User: The target is a phage protein from Eubacteriales: MDKYDKELLKKIDSGEELTRSELCDIIFEFEIERKDGGNRRWSRSVTTISKIGDRYFSTTWEEGLTEYQENEYYYQPVEVEKKTYEKTITVNEWVPVNQESEDK
The starting binder is an antibody Fv: VH: QVQLQESGPGLVKPSETLSLTCTVSGYLNISGLAVNWIRQPFGKGLEWMGYIYPGGSTEFNPSLKNRVTISRDTSKNQFSLKLSSVTAADTAVYYCARRASLRIIDYWGQGTTVTVSS VL: DIQMTQSPSSLSASVGDRVTITCRASQDIGDFLNWYQQKPGKAPKLLIYYADNLMSGVPSRFSGSGSGTDYTFTISSLQPEDIATYFCQQGYNYPVTFGGGTKLEIK

In silico complex, binder last:
């Protein structure tokens, strides 16, 4: 982990707000996952998961949808962790009569 | 052993769009690579034009607002620069340059000269 | 935008001389100051990053120092191959900005 990465984490840990440049870096340089919200006329809300070292951060930001609308970075990152659990769902489907079920 | 090579037309007419390509060699694929575009007008200093992040998102110099586009084509191992509505002030040597770390720029292409003239 | 003021704009020195170039930022840049060498007709080459860290393969006669807004680049004993223009560059904020350059010639 290089010097910049360490200083960025130190700043987050101290509660000091990241600059626009630092927010762009955590959102785009360290991105491992993003989820887009619904489109509005000019923008959409995006949540990005970033990995810095062994740590993960969630940052919500606004993506401009037109050439005139700039991205907006209103929120600071929040440290998160990945939790995995299983969820059972019931699936119903109609199948032709006399068709054997396929093995998975 | 990554190498960068800029290419494009050397002469562009005023009001047209300047279009340049940066071809990357010595790498299997450019996903995860990031480049800066920097230009140097004759007799002047260096001007950073913009940056494309490893995931494809871009950051541009506000001084070039709405005129500059940076993109990539991973199937061709190429980055592209477009600068619209050019004037004589856009005559310069244009570089693509790979980052060593964020905003530390250590691998520069040879540069390509673009002249904007009638 | 962070303005980088570099001085002198040109400099002549003899082989073996100590050469000093300065760069001043319009605000504190947290030591995020890089130095480049550009030989005539060539692209810039990174020599020093984060004010005082030499790139691998850069001769030890090159050094950097400074903090806050004021930074210094030094060649301890000038060599003939050091003829170049030298630039500073801040990496603290977008847009990335460069100093105006120092053209170094040898007598």
């Amino acid at each position: 982990m290089d010097k910049y990465d360490k200083e960025l984490l130190k700043k987050i840990d101290s509660g000091e707000e990241l600059t626009r440049s630092e927010l762009c870096d955590i959102i785009f340089e360290f991105e491992i996952e993003r989820k887009d919200g619904g489109n509005r006329r000019w923008s959409r809300s995006v949540t990005t998961i970033s990995k810095i070292g062994d740590r993960y951060f969630s940052t919500t930001w606004e993506e401009g949808l037109t050439e005139y609308q700039e991205n907006e970075y209103y929120y600071q990152p929040v440290e998160v962790e990945k939790k995995t659990y299983e969820k059972t769902i019931t699936v119903n489907e109609w199948v032709p009569v006399n068709q054997e079920s396929e093995d998975k | 052993q990554v190498q960068l090579q800029e290419s494009g037309p050397g002469l562009v007419k005023p009001s047209e769009t300047l279009s340049l390509t940066c071809t990357v060699s010595g790498y299997l694929n450019i996903s995860g690579l990031a480049v800066n575009w920097i230009r140097q007008p004759f007799g002047k200093g260096l001007e950073w034009m913009g940056y494309i992040y490893p995931g494809g998102s871009t950051e541009f110099n506000p001084s070039l607002k709405n005129r500059v586009t940076i993109s990539r084509d991973t199937s061709k191992n190429q980055f592209s620069l477009k600068l619209s509505s050019v004037t004589a002030a856009d005559t310069a040597v244009y570089y693509c340059a790979r980052r060593a770390s964020l905003r530390i720029i250590d691998y520069w292409g040879q540069g390509t000269t673009v002249t904007v003239s009638s | 935008d962070i303005q980088m003021t570099q001085s002198p704009s040109s400099l002549s020195a003899s082989v073996g001389d100590r050469v000093t170039i300065t760069c001043r930022a319009s605000q504190d840049i947290g030591d995020f100051l890089n130095w480049y060498q550009q030989k005539p007709g060539k692209a810039p080459k990174l020599l020093i990053y984060y004010a005082d860290n030499l790139m691998s393969g850069v001769p030890s006669r090159f050094s950097g120092s400074g903090s806050g807004t004021d930074y210094t680049f030094t060649i301890s004993s000038l060599q003939p191959e050091d003829i170049a223009t030298y630039f500073c560059q801040q990496g603290y904020n977008y847009p990335v900005t460069f100093g105006g350059g120092t053209k170094l010639e040898i007598k």
Where do they meet?

Expert: Mainly on a helical surface of the target. I'll mark binder residues HC for heavy chain and LC for light chain, numbered sequentially along each. HC Y51, Y53, P54, S57, R99, L102 and R103 gather around target C24, D25, F28 and E29, a mix of nonpolar and acidic side chains. HC E59 pairs with target R20, HC S101 reaches target D2, and the LC meets target K3, Y4 and S21.

Every structure and outcome here comes from computational prediction, with no experimental confirmation.

User: I'm thinking about HC R99I for the binder. Is it worth it?

Expert: Probably not; binding is predicted to fall. HC R99, in CDR-H3, forms a salt bridge with target E29. Isoleucine is shorter and uncharged, and the variant has no reliable bound pose, plausibly because that acid loses its partner. The starting design remains the incumbent, meaning the best so far.

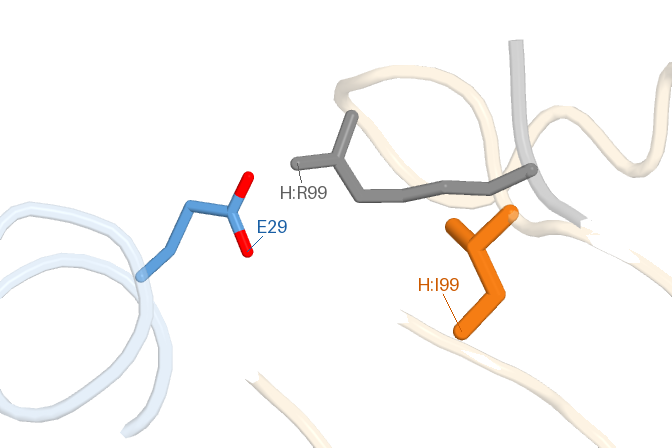
HC R99I overlaid on the earlier pose, with the old side chain in gray, the new one in orange and target E29 in blue. These views use one predicted model apiece and draw its polar contacts as dashes; the discussion ignores those that don't recur across predictions.

User: Is it correct to say that the variant with HC Y53W, HC R103F and LC Y50S outperforms the incumbent?

Expert: No, it is predicted to underperform. In the incumbent, HC Y53 in CDR-H2 lies against target C24, F28 and E29 and hydrogen-bonds to D25. HC R103 in CDR-H3 forms a salt bridge with that same D25, and LC Y50 in CDR-L2 rests on target K3. The variant enlarges one ring, removes a charge and deletes another ring. Its placement is uncertain, and no single change can be blamed.

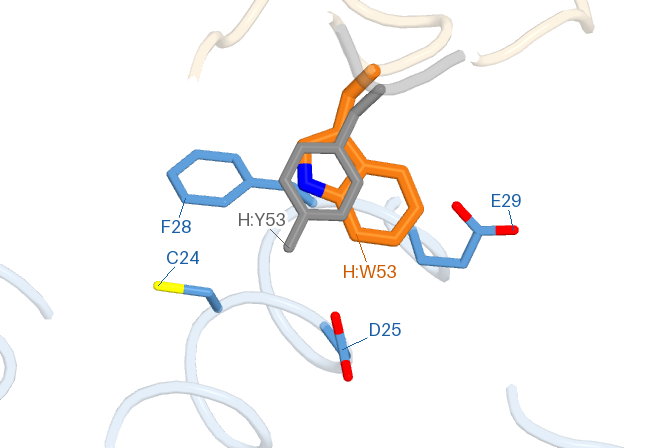
HC Y53W overlaid on the earlier pose, with target C24, D25, F28 and E29.

User: Is the HC R103I variant a weaker or stronger partner for the target?

Expert: Weaker, according to the prediction. Here only the arginine facing target D25 changes, and no dependable pose emerges. A branched hydrocarbon cannot pair with a carboxylate, so the missing salt bridge is the likely cause.

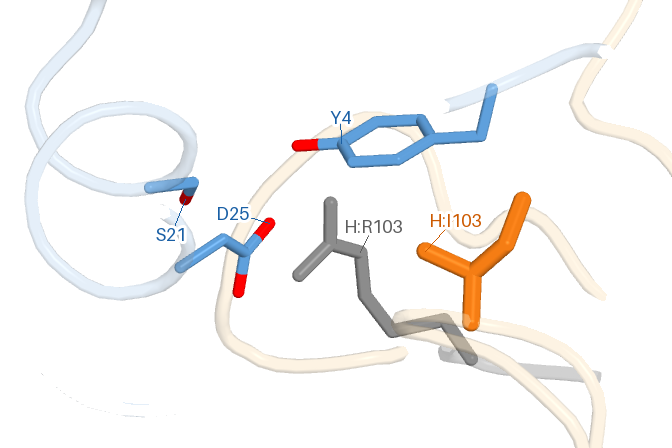
HC R103I overlaid on the earlier pose, near target Y4, S21 and D25.

User: Is binding diminished in the HC R103T variant?

Expert: Yes, predicted binding is diminished, and the pose is again unresolved. Threonine offers a hydroxyl but has neither arginine's reach nor its charge. Polarity alone seems insufficient opposite target D25.

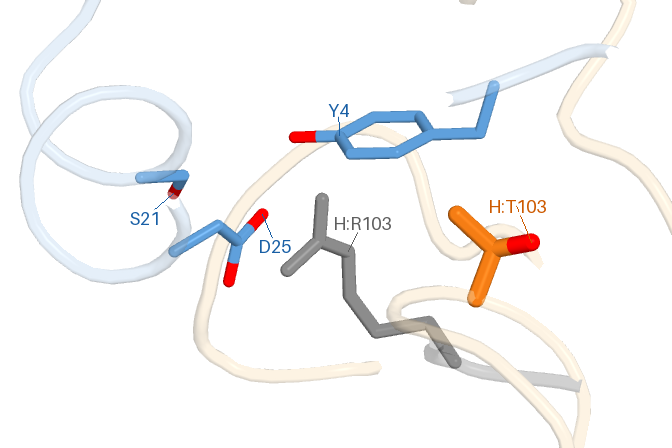
HC R103T on the earlier pose, with target Y4, S21 and D25.

User: If we make HC L102K, do we lose affinity?

Expert: No, predicted affinity is about the same. This CDR-H3 leucine nestles against target Y4, D25 and E29. Lysine keeps the Y4 contact and trades the others for packing against target F30 and a salt bridge with D5, while HC R103 also comes to rest on Y4. Its long carbon stem and charged tip may repay what is lost. With no gain, the incumbent keeps leucine.

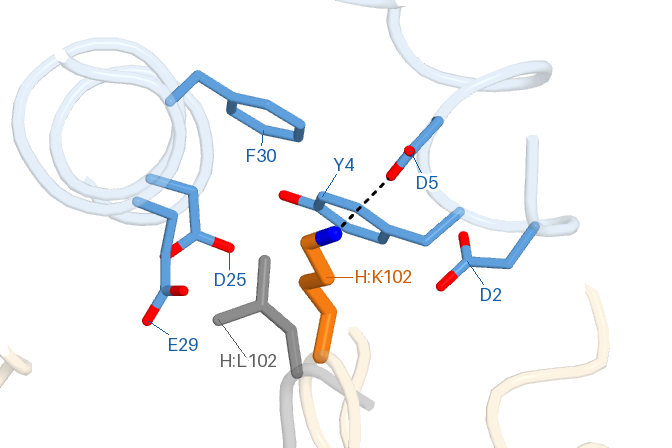
HC L102K among target D2, Y4, D5, D25, E29 and F30.

User: Claim: the variant with HC Y53H, HC E59D and LC Y92A binds better than the incumbent. Agree or disagree?

Expert: Disagree; it is modelled to bind worse. Histidine offers a smaller ring to the patch around target F28. Aspartate keeps the charge of HC E59, in CDR-H2, but has less reach toward its salt-bridge partner, target R20. Alanine removes a CDR-L3 ring that only grazes target S21. Any of these could contribute, and there is no trustworthy pose to help separate them.

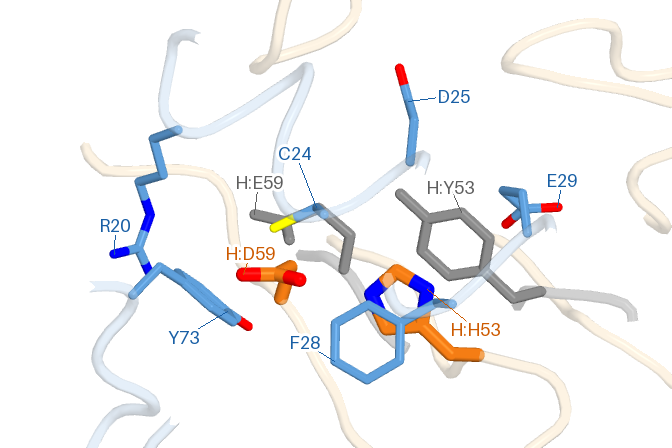
HC Y53H and HC E59D with target R20, C24, D25, F28, E29 and Y73.

User: What about HC R103L? Is that worth making?

Expert: Probably not; weaker binding is expected, with no settled pose. Like isoleucine and threonine, leucine cannot form the salt bridge to target D25. Together, these variants suggest that the position needs a long, positively charged side chain.

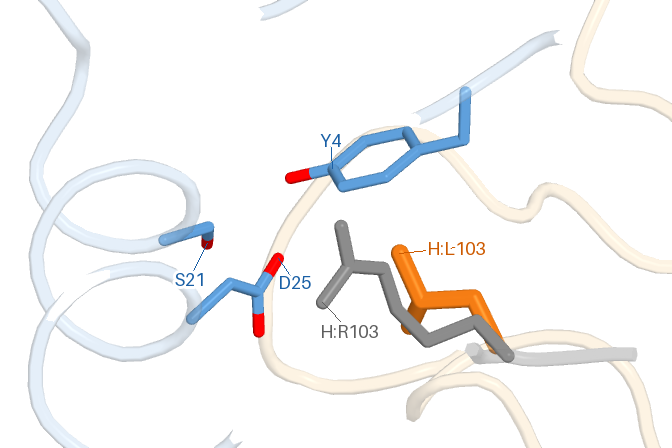
HC R103L overlaid on the earlier pose, beside target Y4, S21 and D25.

User: Would it be correct to say that HC S57Y outperforms the incumbent?

Expert: Yes, it does in the prediction. The CDR-H2 serine already touches target F28, and tyrosine keeps that partner. An aromatic ring can cover more of a phenylalanine than serine can, which may explain the gain, although the contacts alone don't establish it. HC S57Y is carried forward in the new incumbent.

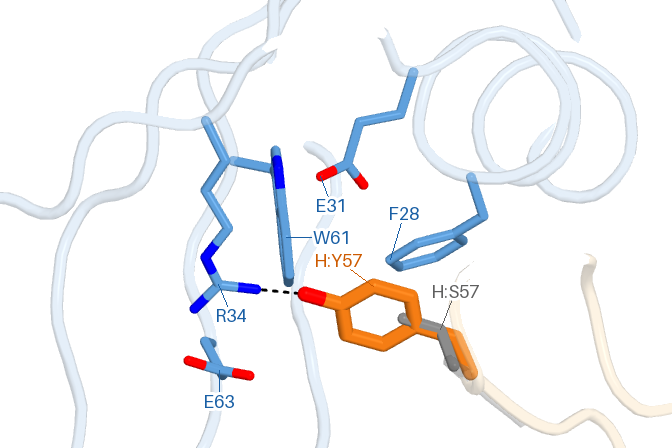
HC S57Y with target F28, E31, R34, W61 and E63.

User: On that background, does HC Y53H alone make a weaker or stronger partner?

Expert: Weaker, the modelling suggests. The tyrosine spreads across target C24, D25, F28 and E29 and hydrogen-bonds to D25. With histidine, the binder cannot be placed with confidence. The smaller, more polar ring probably covers this patch less well, and the change is dropped.

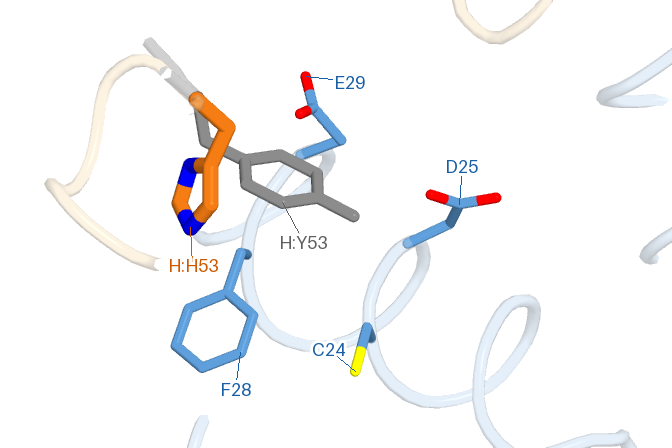
HC Y53H beside target C24, D25, F28 and E29.

User: Is binding diminished in the variant combining HC Y53W and HC G55R?

Expert: No; predicted binding is enhanced. Tryptophan still covers target C24, F28 and E29, though it gives up the D25 contacts. HC G55, also in CDR-H2, has no lasting contact, whereas arginine lies along target E31, forms a salt bridge with it and hydrogen-bonds to its backbone. HC Y57 gains a hydrogen bond to target E31 and packing against E31 and W61. Meanwhile, HC Y51 loses its hydrogen bond to target E29, and LC Y50 leaves target Y4.

The wider grip around target E31 plausibly outweighs those losses, but neither change can take sole credit. Both join the incumbent.

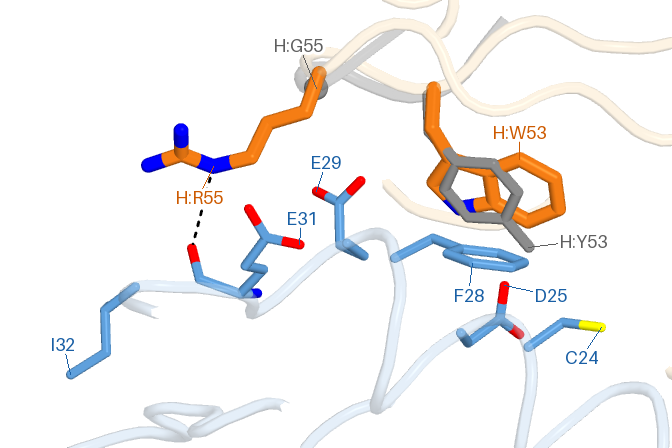
HC Y53W and HC G55R with target C24, D25, F28, E29, E31 and I32.

User: If we make HC R55H, HC Y57W and LC F32M, do we lose affinity?

Expert: Yes, predicted affinity falls sharply, and no convincing pose remains. Histidine is shorter than arginine and mostly neutral, so it seems a poorer partner for target E31. HC Y57 sits against target F28, E31 and W61 and hydrogen-bonds to E31 and R34; tryptophan is bulkier and lacks its hydroxyl. Methionine replaces a CDR-L1 ring that rests on target K3, Y4 and E7. Each change's share of the loss is unknown, and none is kept.

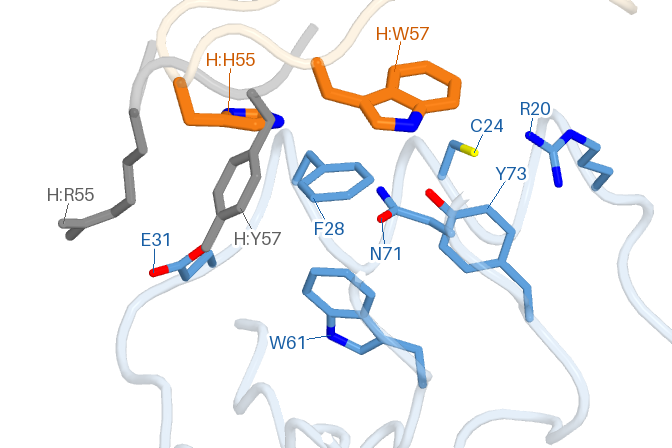
HC Y57W and HC R55H with target residues including F28, E31 and W61.

User: Claim: HC P54K, HC R99L and HC S101Y together beat the incumbent. Agree or disagree?

Expert: Disagree; the variant is computed to bind far worse. HC P54 in CDR-H2 only brushes target E29, and lysine forms a salt bridge there. HC L99 gives up arginine's bridge to that acid and finds no stable contact. In CDR-H3, HC S101 hydrogen-bonds to target D2, while tyrosine leans on D2 and bonds to D5.

Elsewhere, HC L102 loses target F30, and HC R103 loses its packing and hydrogen bond with target Y4. HC E59 gains contact with target Y73, and LC Y94 with target R20. CDR-H3 may be disturbed, but these exchanges don't clearly explain so large a drop. The incumbent stands.

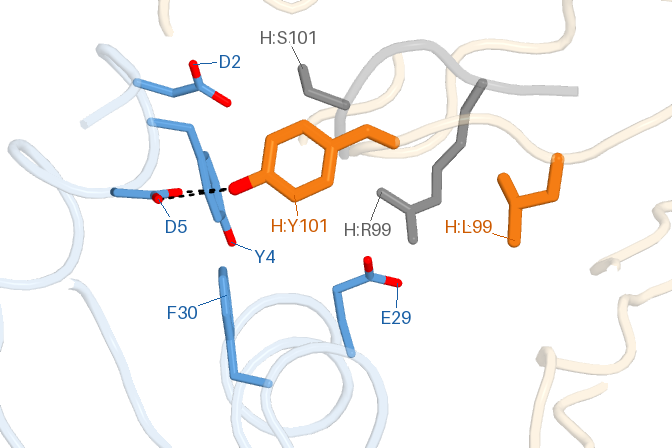
HC S101Y and HC R99L with target D2, Y4, D5, E29 and F30.

User: I'm considering HC P54R, HC R99S and LC Y92L together. Worth it?

Expert: Probably, yes. A gain in binding is predicted. HC R54 turns proline's glancing contact with target E29 into a salt bridge, while HC S99 has no regular partner, so the pairing moves from CDR-H3 to CDR-H2. LC position 92 stays marginal, with tyrosine skimming target K11 and leucine skimming S21. HC R55 loses its salt bridge to target E31, HC L102 its contact with target F30, and HC R103 its hydrogen bond to target Y4.

HC R99 is thus replaceable in this setting, perhaps because HC R54 takes over. Yet the previous variant also moves the bridge and fares badly, so that alone cannot explain the gain. All three changes enter the incumbent, with credit unassigned.

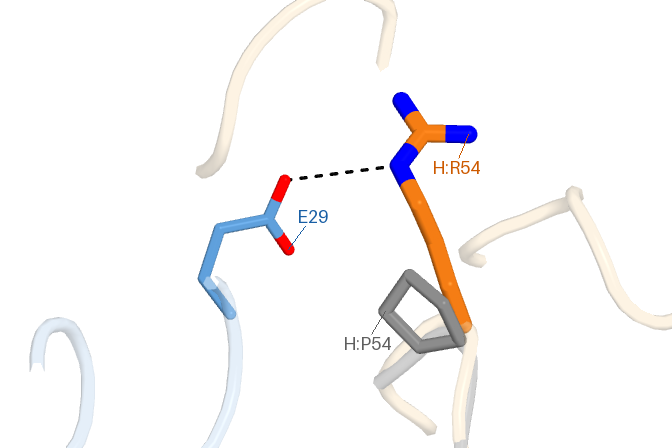
HC P54R beside target E29.

User: Is it correct that LC G30Y outperforms this incumbent?

Expert: No, it is predicted to underperform by a wide margin. Glycine and tyrosine at this CDR-L1 position both make only faint contact with target K3, and HC R55 even regains its salt bridge with target E31. The contacts don't account for the loss. The loop may depend on glycine's small size or backbone freedom, but that is conjecture. Glycine stays.

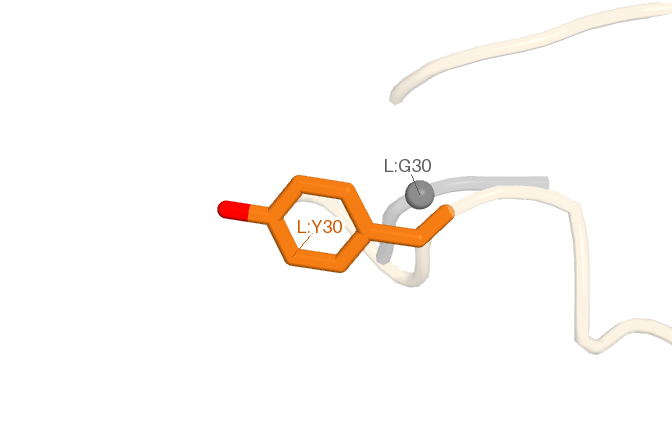
LC G30Y, with no target residue close enough to be drawn.

User: Is the LC F32Q variant a weaker or stronger partner?

Expert: Weaker, by prediction. Phenylalanine lies against target K3, Y4 and E7, whereas glutamine just grazes Y4. A flexible polar side chain seems a poor substitute for a flat ring against that tyrosine and the carbon stems of its charged neighbours. The incumbent keeps LC F32.

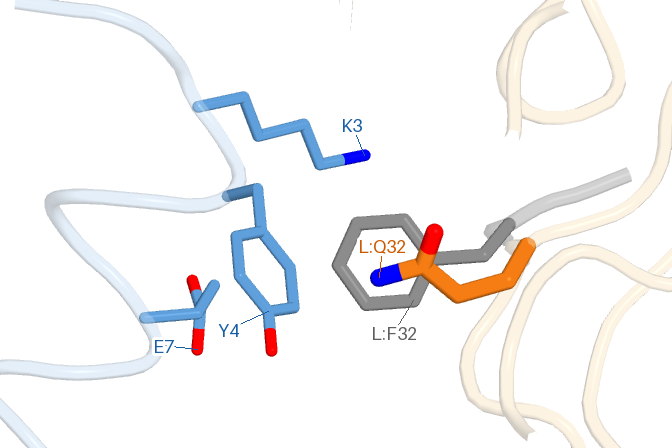
LC F32Q with target K3, Y4 and E7.

User: Which design comes out best overall?

Expert: The one carrying HC Y53W, P54R, G55R, S57Y and R99S, plus LC Y92L: VH: QVQLQESGPGLVKPSETLSLTCTVSGYLNISGLAVNWIRQPFGKGLEWMGYIWRRGYTEFNPSLKNRVTISRDTSKNQFSLKLSSVTAADTAVYYCARSASLRIIDYWGQGTTVTVSS VL: DIQMTQSPSSLSASVGDRVTITCRASQDIGDFLNWYQQKPGKAPKLLIYYADNLMSGVPSRFSGSGSGTDYTFTISSLQPEDIATYFCQQGLNYPVTFGGGTKLEIK

It is predicted to bind far better than the starting design, and its modelled interface is moderately confident.

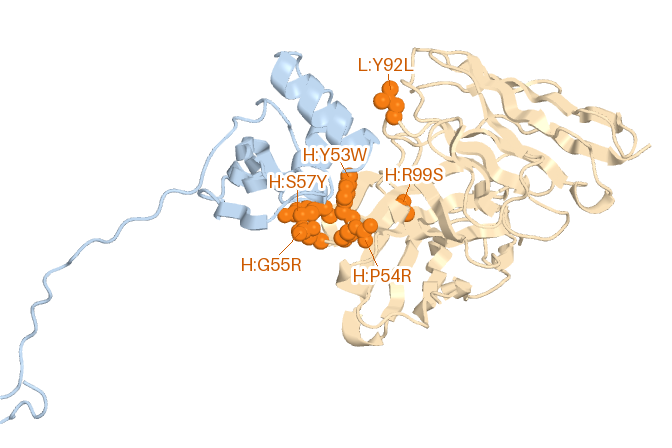
The whole final complex, with the target in pale blue, the binder in pale orange and side chains that differ from the start as orange spheres.

User: What does this target want from a binder?

Expert: The predictions favor large aromatic rings around target F28 and long, positive side chains facing the nearby acids. HC W53 covers target C24, F28 and E29, while HC Y57 contacts target F28 and W61 and hydrogen-bonds to E31 and R34. HC R103 pairs with target D25, HC R54 pairs with target E29, and HC R55 bonds to the backbone of target E29 and E31. The case for HC Y57 and R103 rests on single changes, whereas HC W53, R54 and R55 are supported only in combinations.

Around target Y4, the predictions favor a ring at LC 32 and accept leucine or lysine at HC 102. The best design also has salt bridges from HC E59 to target R20, HC K65 to target E70 and LC D31 to target K3, though none is tested alone.

They argue against uncharged replacements for HC R103, histidine at HC 53, glutamine at LC 32, tyrosine in place of LC G30, and leaving target E29 without a positive partner.